The target is an anti-sigma factor antagonist from Kibdelosporangium phytohabitans, possibly a single domain of the full protein. Proteins of this family bind anti-sigma factors and so influence which genes are transcribed.

Target sequence: MKQLLRIAAGQVRAAWVLSVAGEIDLSTVDQLDKAVVAAVNEAAGGLVVLDLTEVTFLSSNGMASLLQGNELAATAGIDVRVVVAASGAVRRALEITGLMEFLAIYPTLSDALTL

The binder is an antibody Fv. The prefixes H: and L: mark residues of its heavy and light chains, numbered sequentially along each chain; residues without a prefix belong to the target.

Starting binder: VH: QVQLQQSGPEVVKPGASVKMSCKASGYTFTDYAMHWVRQKPGQGLDWIGYINPEDGETDYDEKFKGKATLTSDTSTSTAYMELSSLRSEDTAVYYCARNASKFISVGPLFYWGQGTLVTVSS VL: DIVMTQSPDSLAVSLGERVTMNCKSSQSLYDEEYELNFLAWYQQKPGQSPKLLIYWVVIRESGVPDRFSGSGSGTDFTLTISSVQAEDVAVYYCQQFYSLITFGGGTKLEIK

Predicted structure:
Amino acid sequence: MKQLLRIAAGQVRAAWVLSVAGEIDLSTVDQLDKAVVAAVNEAAGGLVVLDLTEVTFLSSNGMASLLQGNELAATAGIDVRVVVAASGAVRRALEITGLMEFLAIYPTLSDALTL
Amino acid sequence: QVQLQQSGPEVVKPGASVKMSCKASGYTFTDYAMHWVRQKPGQGLDWIGYINPEDGETDYDEKFKGKATLTSDTSTSTAYMELSSLRSEDTAVYYCARNASKFISVGPLFYWGQGTLVTVSS
Amino acid sequence: DIVMTQSPDSLAVSLGERVTMNCKSSQSLYDEEYELNFLAWYQQKPGQSPKLLIYWVVIRESGVPDRFSGSGSGTDFTLTISSVQAEDVAVYYCQQFYSLITFGGGTKLEIK
Repeated sequence: MKQLLRIAAGQVRAAWVLSVAGEIDLSTVDQLDKAVVAAVNEAAGGLVVLDLTEVTFLSSNGMASLLQGNELAATAGIDVRVVVAASGAVRRALEITGLMEFLAIYPTLSDALTL
Repeated sequence: QVQLQQSGPEVVKPGASVKMSCKASGYTFTDYAMHWVRQKPGQGLDWIGYINPEDGETDYDEKFKGKATLTSDTSTSTAYMELSSLRSEDTAVYYCARNASKFISVGPLFYWGQGTLVTVSS
Repeated sequence: DIVMTQSPDSLAVSLGERVTMNCKSSQSLYDEEYELNFLAWYQQKPGQSPKLLIYWVVIRESGVPDRFSGSGSGTDFTLTISSVQAEDVAVYYCQQFYSLITFGGGTKLEIK
């Protein structure tokens, strides 16, 4: 059975990293929401990284979920960094919608783990 | 913090022109289009047009072409709207509002000024 | 020109009630390239400037309570307030930004 969204979580250096693959839309966004809540609770070092480099589609519902997760983390004193490739559909969606201004976007996981 | 501070109220006679301002702060002025919206007393919102401060590009709703002229001054981070040949039906509050995204000129309007009341009275 | 039609023109409800208001466009607001609907909602309280409430159909602006939600696609869109509060008394406008900008005529919400 093909899953539309896959999420793996783990500690990498000082960050709790969520590696997300597949499609983020209305049918899958509850998985992402739950994973982000869990990551915020697990982030002992105060940093969560959302790696979206394997995400193939990001809907407006998915974008709403990202903003909610970012606000949740901020309330808990947790930094969130979001990894989005320098080009591609996900980056374009974030640019067009105006969300780039509100998220800490990095082009690679390595960049997001630095500092 | 993004702020849009508009010029004070104007009372003018029919046939006159008025030029109002919208001073922006808290962001890079040239990165985002500035939009203008009219609201007549007790009525809804009418979009007028936008200006892109980086290159001066404008576009207008058809009913405001020839009526409204949008300009900007990047050295003072200020957008301007001039309304010409004013009539009593032009009495309204005029808002400036900043576009959501720097990657498109037309989008949701994230931040609004307080409005400038223009009263056209014979 | 894209015409935006809102209904009802006004409604009065009791505190805590669920409210829906509708917005219809004369053309589809869905763009197949971006897979987005170019629709936003604004709240205007008496004597105040309009305030962005929801954009891209479903995204709540910062500080907007969870009781506000948007839905719809194509030509039919809905703003829902799950449990109306006294501070929600306002006029609500929808806006298309697919081809320039057009606002709907507004829906006035009052408390009984």

The site is mostly helical. One stretch includes Ser60, Asn61, Met63 and Ala64, with Phe57 in a loop beside it; another runs from Arg92 through Glu95, Ile96 and Thr97 to Glu101 and Phe102. It mixes greasy surface with charge. Structures and effects alike come from a structure prediction model's view of the interface, not from measurement.

In the starting model, the first incumbent, L:Trp56 covers Ile96 and Thr97 and hydrogen-bonds to the backbone of Thr97. In CDR-H3, H:Arg98 forms a salt bridge with Glu101, and H:Ser101 hydrogen-bonds to the backbone of Glu95.

Carrying H:phenylalanine 103 to tyrosine, L:tyrosine 34 to valine, L:tryptophan 56 to arginine and L:serine 62 to tyrosine, the binder is predicted to interact far more weakly than the incumbent, which stays. In the incumbent, H:Phe103 (CDR-H3) lies against Glu95, L:Tyr34 (CDR-L1) against Ile96, and L:Ser62 (CDR-L2) only grazes Glu71. The mutant's pose is too uncertain to read new contacts. Losing the broad aromatic surface of L:Trp56 may contribute, but the four mutations are not separated.

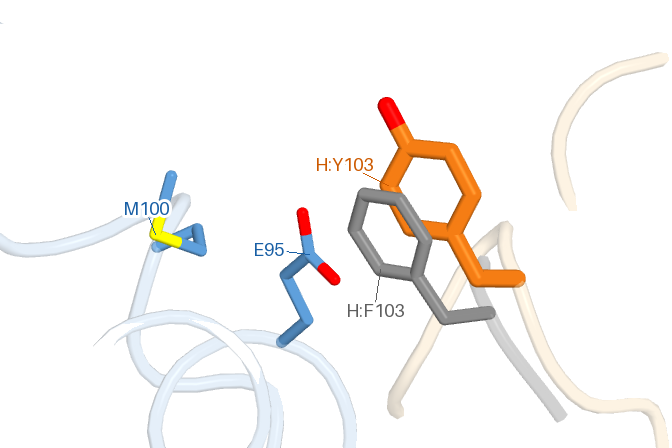
H:phenylalanine 103 to tyrosine laid onto the earlier design's pose, with the old side chain gray, the new one orange and target residues Glu95 and Met100 blue. Dashes in these pictures mark polar contacts in a single prediction; some don't hold up in repeat predictions, and the text doesn't count them.

As a result of H:isoleucine 104 to threonine, L:isoleucine 59 to valine, L:arginine 60 to phenylalanine and L:serine 62 to aspartate, predicted affinity falls steeply, and the incumbent remains. H:Thr104 (CDR-H3) still touches Ile96. In CDR-L2, L:Ile59 had rested on Ala64, whereas L:Val59 makes only faint contacts there; L:Phe60 loses a slight touch on Gln68. L:Asp62 sits near Glu71, where like charges probably repel.

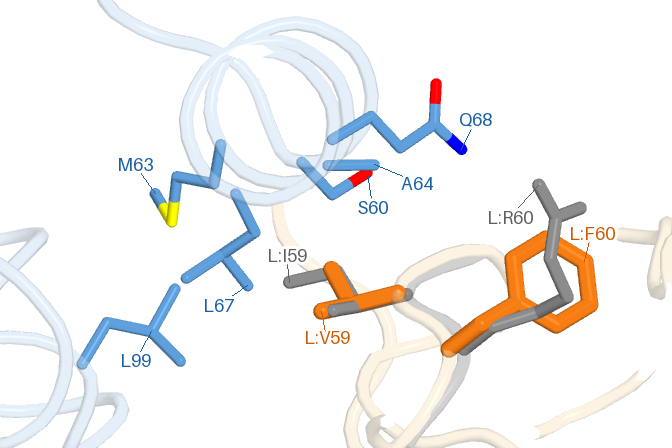
L:isoleucine 59 to valine and L:arginine 60 to phenylalanine, near target residues Ala64, Leu67 and Gln68.

By the model's reckoning, the mutant with H:alanine 100 to isoleucine, H:phenylalanine 103 to tyrosine and H:valine 106 to isoleucine, all in CDR-H3, binds about as well as the incumbent, which is kept. H:Ile100 packs against Phe102, where alanine made only glancing contacts nearby. H:Tyr103 keeps Glu95 and adds Met100, while position 106 touches nothing before or after. L:Ile59 also reaches Met63, but H:Arg98 loses its salt bridge with Glu101; gain and loss may cancel.

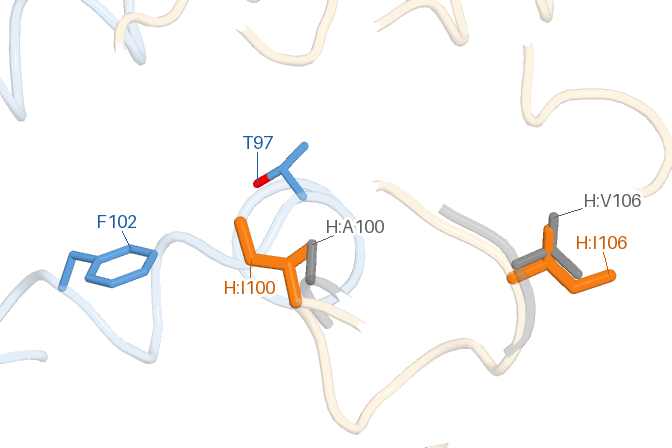
H:alanine 100 to isoleucine and H:valine 106 to isoleucine, with target residues Thr97 and Phe102.

With H:tyrosine 32 to histidine, L:leucine 36 to tyrosine, L:arginine 60 to tyrosine and L:serine 62 to glutamine tried together, binding drops, per the model, and the incumbent holds its place. H:Tyr32 (CDR-H1) had brushed Glu101; histidine does not. L:Tyr36 (CDR-L1) gains hydrogen bonds to the backbone of Leu58 and Ser59, yet L:Trp56 loses its own to Thr97, which may cost more. Positions 60 and 62 give up only faint contacts.

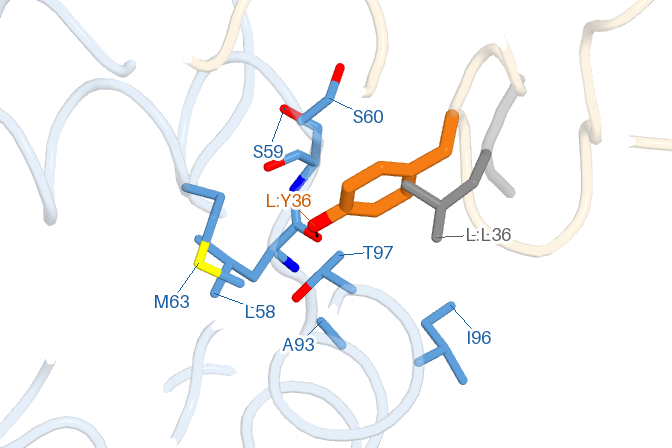
L:leucine 36 to tyrosine, with target residues Leu58, Ser59, Ser60 and Thr97 among those drawn.

For the mutant with H:alanine 100 to methionine, H:phenylalanine 103 to tyrosine and L:tyrosine 30 to phenylalanine, the predicted effect is favorable, and it becomes the incumbent. H:Met100 lightly touches Thr97, Gly98, Leu99 and Phe102, a mostly nonpolar patch that a longer greasy side chain may suit. H:Tyr103 stays on Glu95, and L:30 (CDR-L1) has no steady contact either way. H:Lys102 takes over the salt bridge to Glu101 from H:Arg98, and L:Ile59 gains Met63. Which mutation matters most is unresolved.

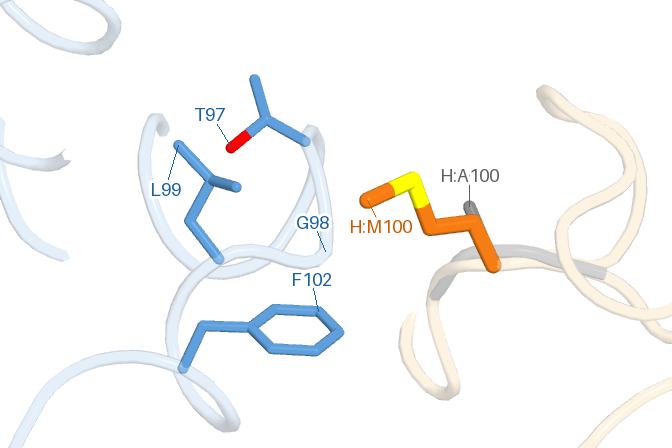
H:alanine 100 to methionine, with target residues Thr97, Gly98, Leu99 and Phe102.

Carrying H:serine 101 to arginine, L:tyrosine 34 to asparagine and L:tyrosine 55 to tryptophan, the binder is expected to interact more weakly than the incumbent, which is retained. H:Arg101 (CDR-H3) hydrogen-bonds to the backbone of Ile96 instead of Glu95. L:Asn34 still meets Ile96, and L:Trp55, a framework residue, keeps Leu99 and adds Phe102. Yet H:Tyr103, H:Ile104 and H:Phe110 all lose their packing, perhaps because the larger arginine disturbs the loop.

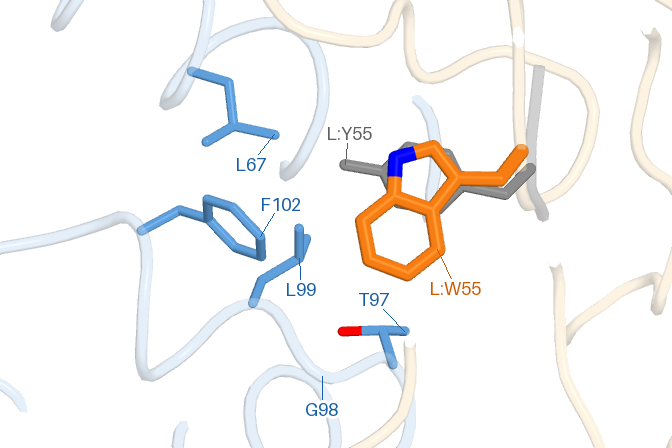
L:tyrosine 55 to tryptophan, with target residues Leu99 and Phe102 among those drawn.

As a result of H:serine 105 to lysine, H:phenylalanine 110 to leucine, L:glutamate 35 to glutamine and L:glutamate 61 to serine, predicted affinity increases, and this mutant becomes the incumbent. The contacts offer little explanation. H:105 and L:61 touch nothing steadily before or after, H:Leu110 only grazes Phe102 where phenylalanine had packed, and L:Gln35 (CDR-L1) keeps its place on Phe57. Trimming the binder's negative charge may help against a target rich in acidic residues, though the set does not isolate this.

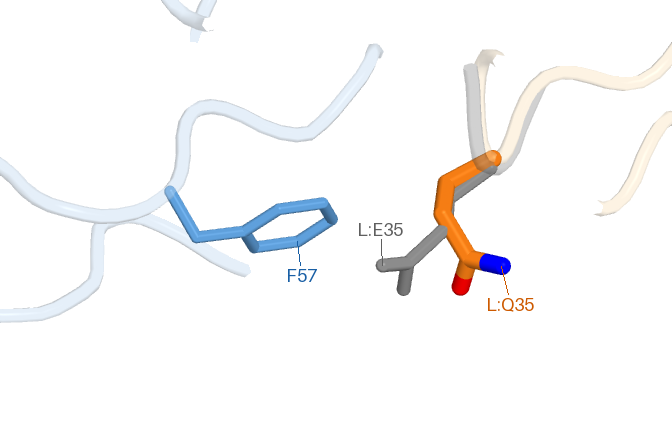
L:glutamate 35 to glutamine, beside target residue Phe57.

By the model's reckoning, the mutant with H:tyrosine 103 to aspartate, H:leucine 110 to alanine, L:tyrosine 34 to glycine and L:tyrosine 55 to arginine is a far weaker binder than the incumbent, which stands. In the incumbent, L:Tyr34 hydrogen-bonds to Arg92 and packs on it and Ile96; glycine has no side chain with which to replace this. H:Asp103 remains against Glu95, H:Ala110 touches nothing, and L:Arg55 merely skims Leu99 and its neighbors. L:Trp56 also loses its hydrogen bond to Thr97.

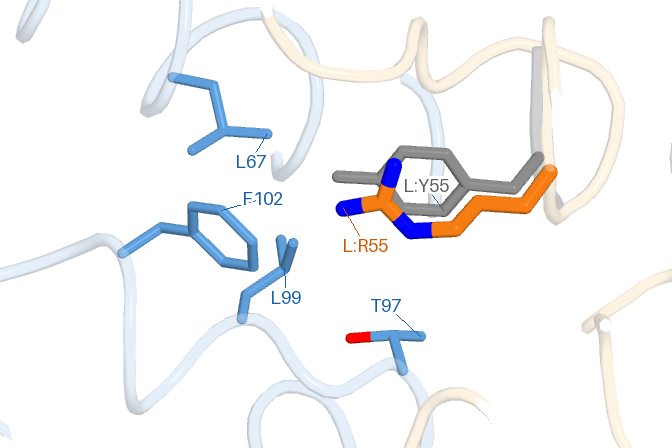
L:tyrosine 55 to arginine, with target residues Leu67, Thr97, Leu99 and Phe102.

With H:serine 101 to tyrosine and L:tryptophan 56 to tyrosine tried together, binding falls sharply, per the model, and the incumbent is unchanged. Before, H:Ser101 bonds to the backbone of Glu95, and L:Trp56 both packs on Ile96 and Thr97 and bonds to the backbone of Thr97. Afterward the model settles on no trustworthy arrangement. Tyrosine may be too bulky where the small serine sits, but the pair leaves the blame undivided.

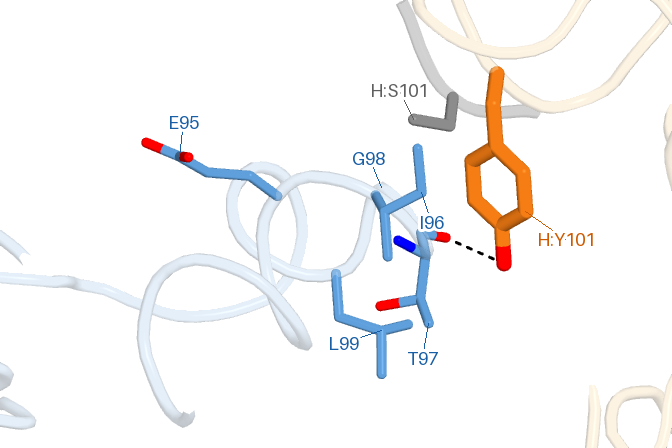
H:serine 101 to tyrosine, with target residues Glu95, Ile96 and Thr97 among those drawn.

For the mutant with H:tyrosine 103 to phenylalanine, L:tyrosine 34 to arginine and L:leucine 36 to arginine, the predicted effect is strongly unfavorable, and the incumbent stays. H:Tyr103 had lain on Glu95, L:Tyr34 on Arg92 and Ile96, and L:Leu36 on Ser60 and Thr97. The new pose is unreliable, so their replacements cannot be traced. An arginine at L:34 would bring positive charge toward Arg92, a likely source of repulsion.

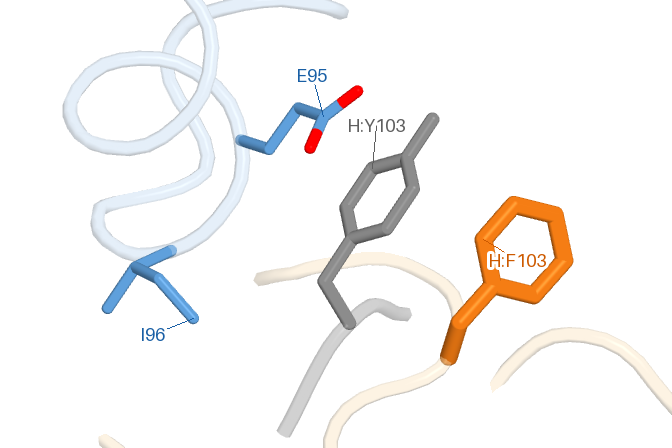
H:tyrosine 103 to phenylalanine laid onto the earlier design's pose, with target residues Glu95 and Ile96.

Carrying H:methionine 100 to leucine, H:proline 108 to alanine and L:tyrosine 34 to aspartate, the binder is predicted to match the incumbent, which is kept. H:Leu100 packs on Gly98, and H:108 (CDR-H3) has no steady contact in either form. L:Asp34 exchanges tyrosine's hydrogen bond for a salt bridge with Arg92 and still touches Ile96; this opposite charge may offset the lost aromatic ring. L:Ile59 loses Met63.

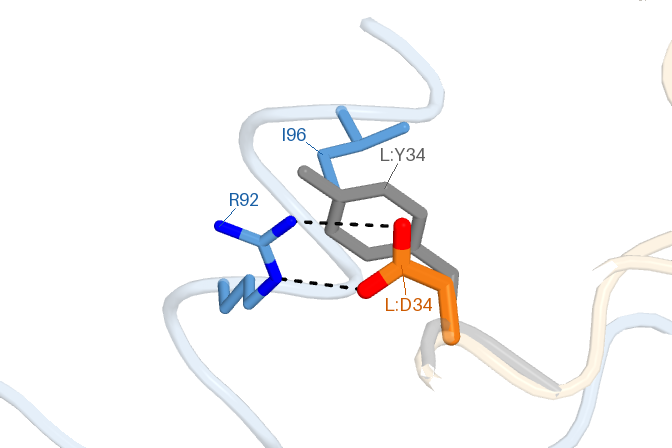
L:tyrosine 34 to aspartate, with target residues Arg92 and Ile96.

As a result of H:tyrosine 32 to glutamate, H:serine 101 to tyrosine and L:tryptophan 56 to glycine, predicted affinity decreases greatly, and the incumbent survives. There, H:Tyr32 hydrogen-bonds to Glu101, while H:Ser101 and L:Trp56 hold the backbone of Glu95 and Thr97. No dependable pose shows what replaces them. Glutamate at H:32 would place negative charge near Glu101, which probably hurts, though all three changes remain suspects.

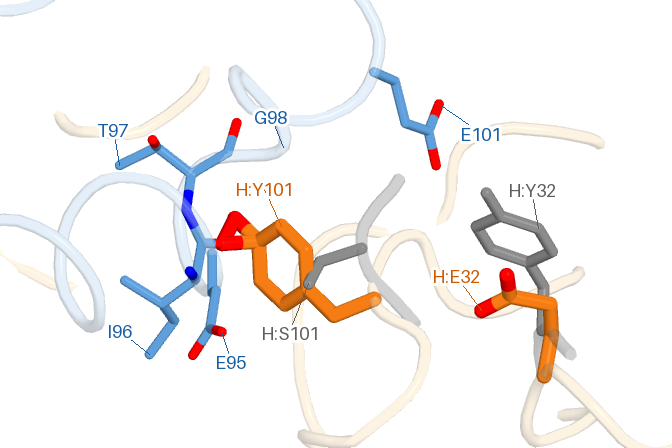
H:serine 101 to tyrosine and H:tyrosine 32 to glutamate, with target residues Glu95 and Glu101 among those drawn.

By the model's reckoning, the mutant with H:asparagine 99 to isoleucine and L:leucine 39 to phenylalanine is a stronger binder than the incumbent, and it takes over that role. Neither position, one in CDR-H3 and the other in CDR-L1, steadily touches the target before or after. The only gain listed is H:Met100 settling onto Gly98. The contacts do not explain the size of the benefit or divide it between the two mutations.

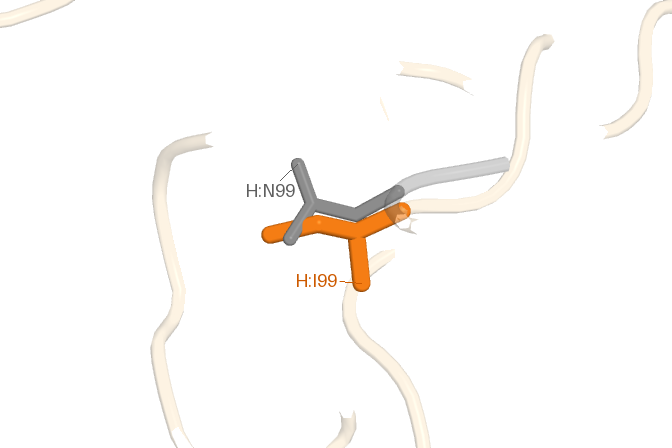
H:asparagine 99 to isoleucine, with no target residue close enough to be drawn.

With H:lysine 102 to arginine and L:tyrosine 55 to phenylalanine tried together, binding holds steady, per the model, and the incumbent remains. H:Arg102 (CDR-H3) forms a salt bridge with Glu101, which lysine only grazed, and L:Phe55 stays on Leu99. H:Met100 also reaches Phe102, and L:Leu36 reaches Thr97. Phenylalanine keeps tyrosine's aromatic ring, which may be what Leu99 mainly requires.

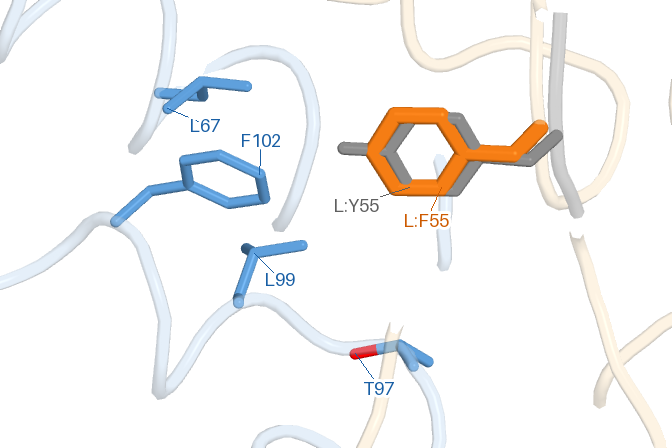
L:tyrosine 55 to phenylalanine, with target residues Leu67, Thr97, Leu99 and Phe102.

For the mutant with H:tyrosine 32 to glutamine and L:isoleucine 59 to tyrosine, the predicted effect is severely unfavorable, and the incumbent is not displaced. H:Tyr32 had bonded to Glu101, and L:Ile59 had packed on Met63 and Ala64. The mutant yields no reliable pose. Tyrosine may be too large for the space isoleucine fills, but glutamine at H:32 could equally be at fault.

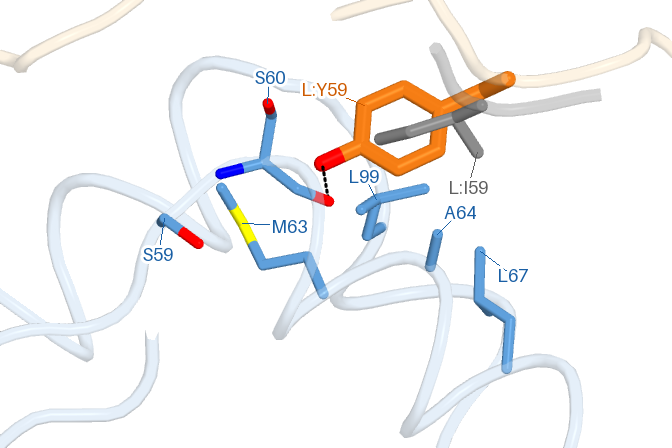
L:isoleucine 59 to tyrosine, with target residues Met63 and Ala64 among those drawn.

The overall best is therefore the mutant that introduced H:Ile99 and L:Phe39, on top of the earlier accepted mutations. It is predicted to bind far better than the starting antibody.

Final binder: VH: QVQLQQSGPEVVKPGASVKMSCKASGYTFTDYAMHWVRQKPGQGLDWIGYINPEDGETDYDEKFKGKATLTSDTSTSTAYMELSSLRSEDTAVYYCARIMSKYIKVGPLLYWGQGTLVTVSS VL: DIVMTQSPDSLAVSLGERVTMNCKSSQSLFDEEYQLNFFAWYQQKPGQSPKLLIYWVVIRSSGVPDRFSGSGSGTDFTLTISSVQAEDVAVYYCQQFYSLITFGGGTKLEIK

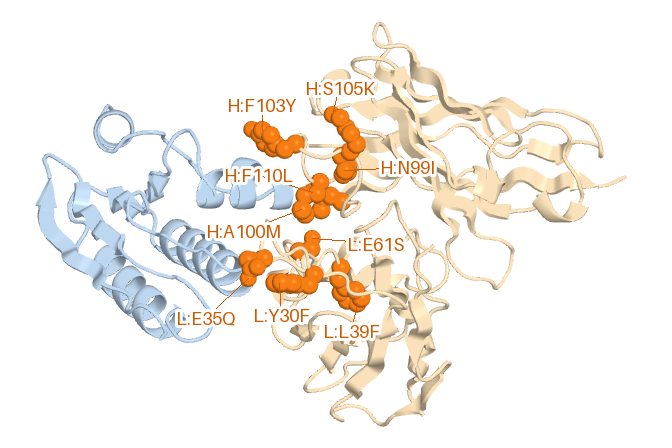
The whole final complex, target pale blue and binder pale orange, with side chains that differ from the start as orange spheres.

What does this target want from a binder? The predictions favor tryptophan at L:56, over Ile96 and Thr97: arginine, tyrosine and glycine there all appear in mutants predicted to be much weaker, though never alone. They favor a small polar residue at H:101, since arginine and tyrosine both accompany predicted losses. At L:34, tyrosine serves Arg92 and Ile96, and aspartate appears tolerable; valine, asparagine, glycine and arginine all coincide with poorer predicted affinity.

Nonpolar side chains suit L:36 and L:59, and probably H:104 beside Ile96. At H:100, isoleucine, methionine and leucine all appear in mutants that hold or gain in the predictions. An aromatic at L:55 covers Leu99, with phenylalanine seemingly as good as tyrosine. Tyrosine at H:32 can bond to Glu101, and a positive charge at H:98 or H:102 can pair with it. Tyrosine at H:103 belongs to the best design, but its own contribution is never isolated.

The things to avoid, as far as the predictions go, are negative charge near Glu71, Glu95 or Glu101, positive charge near Arg92, and bulk where a small side chain fits. Finally, residues that never touch the target can still accompany predicted gains, so contacts alone are an incomplete guide.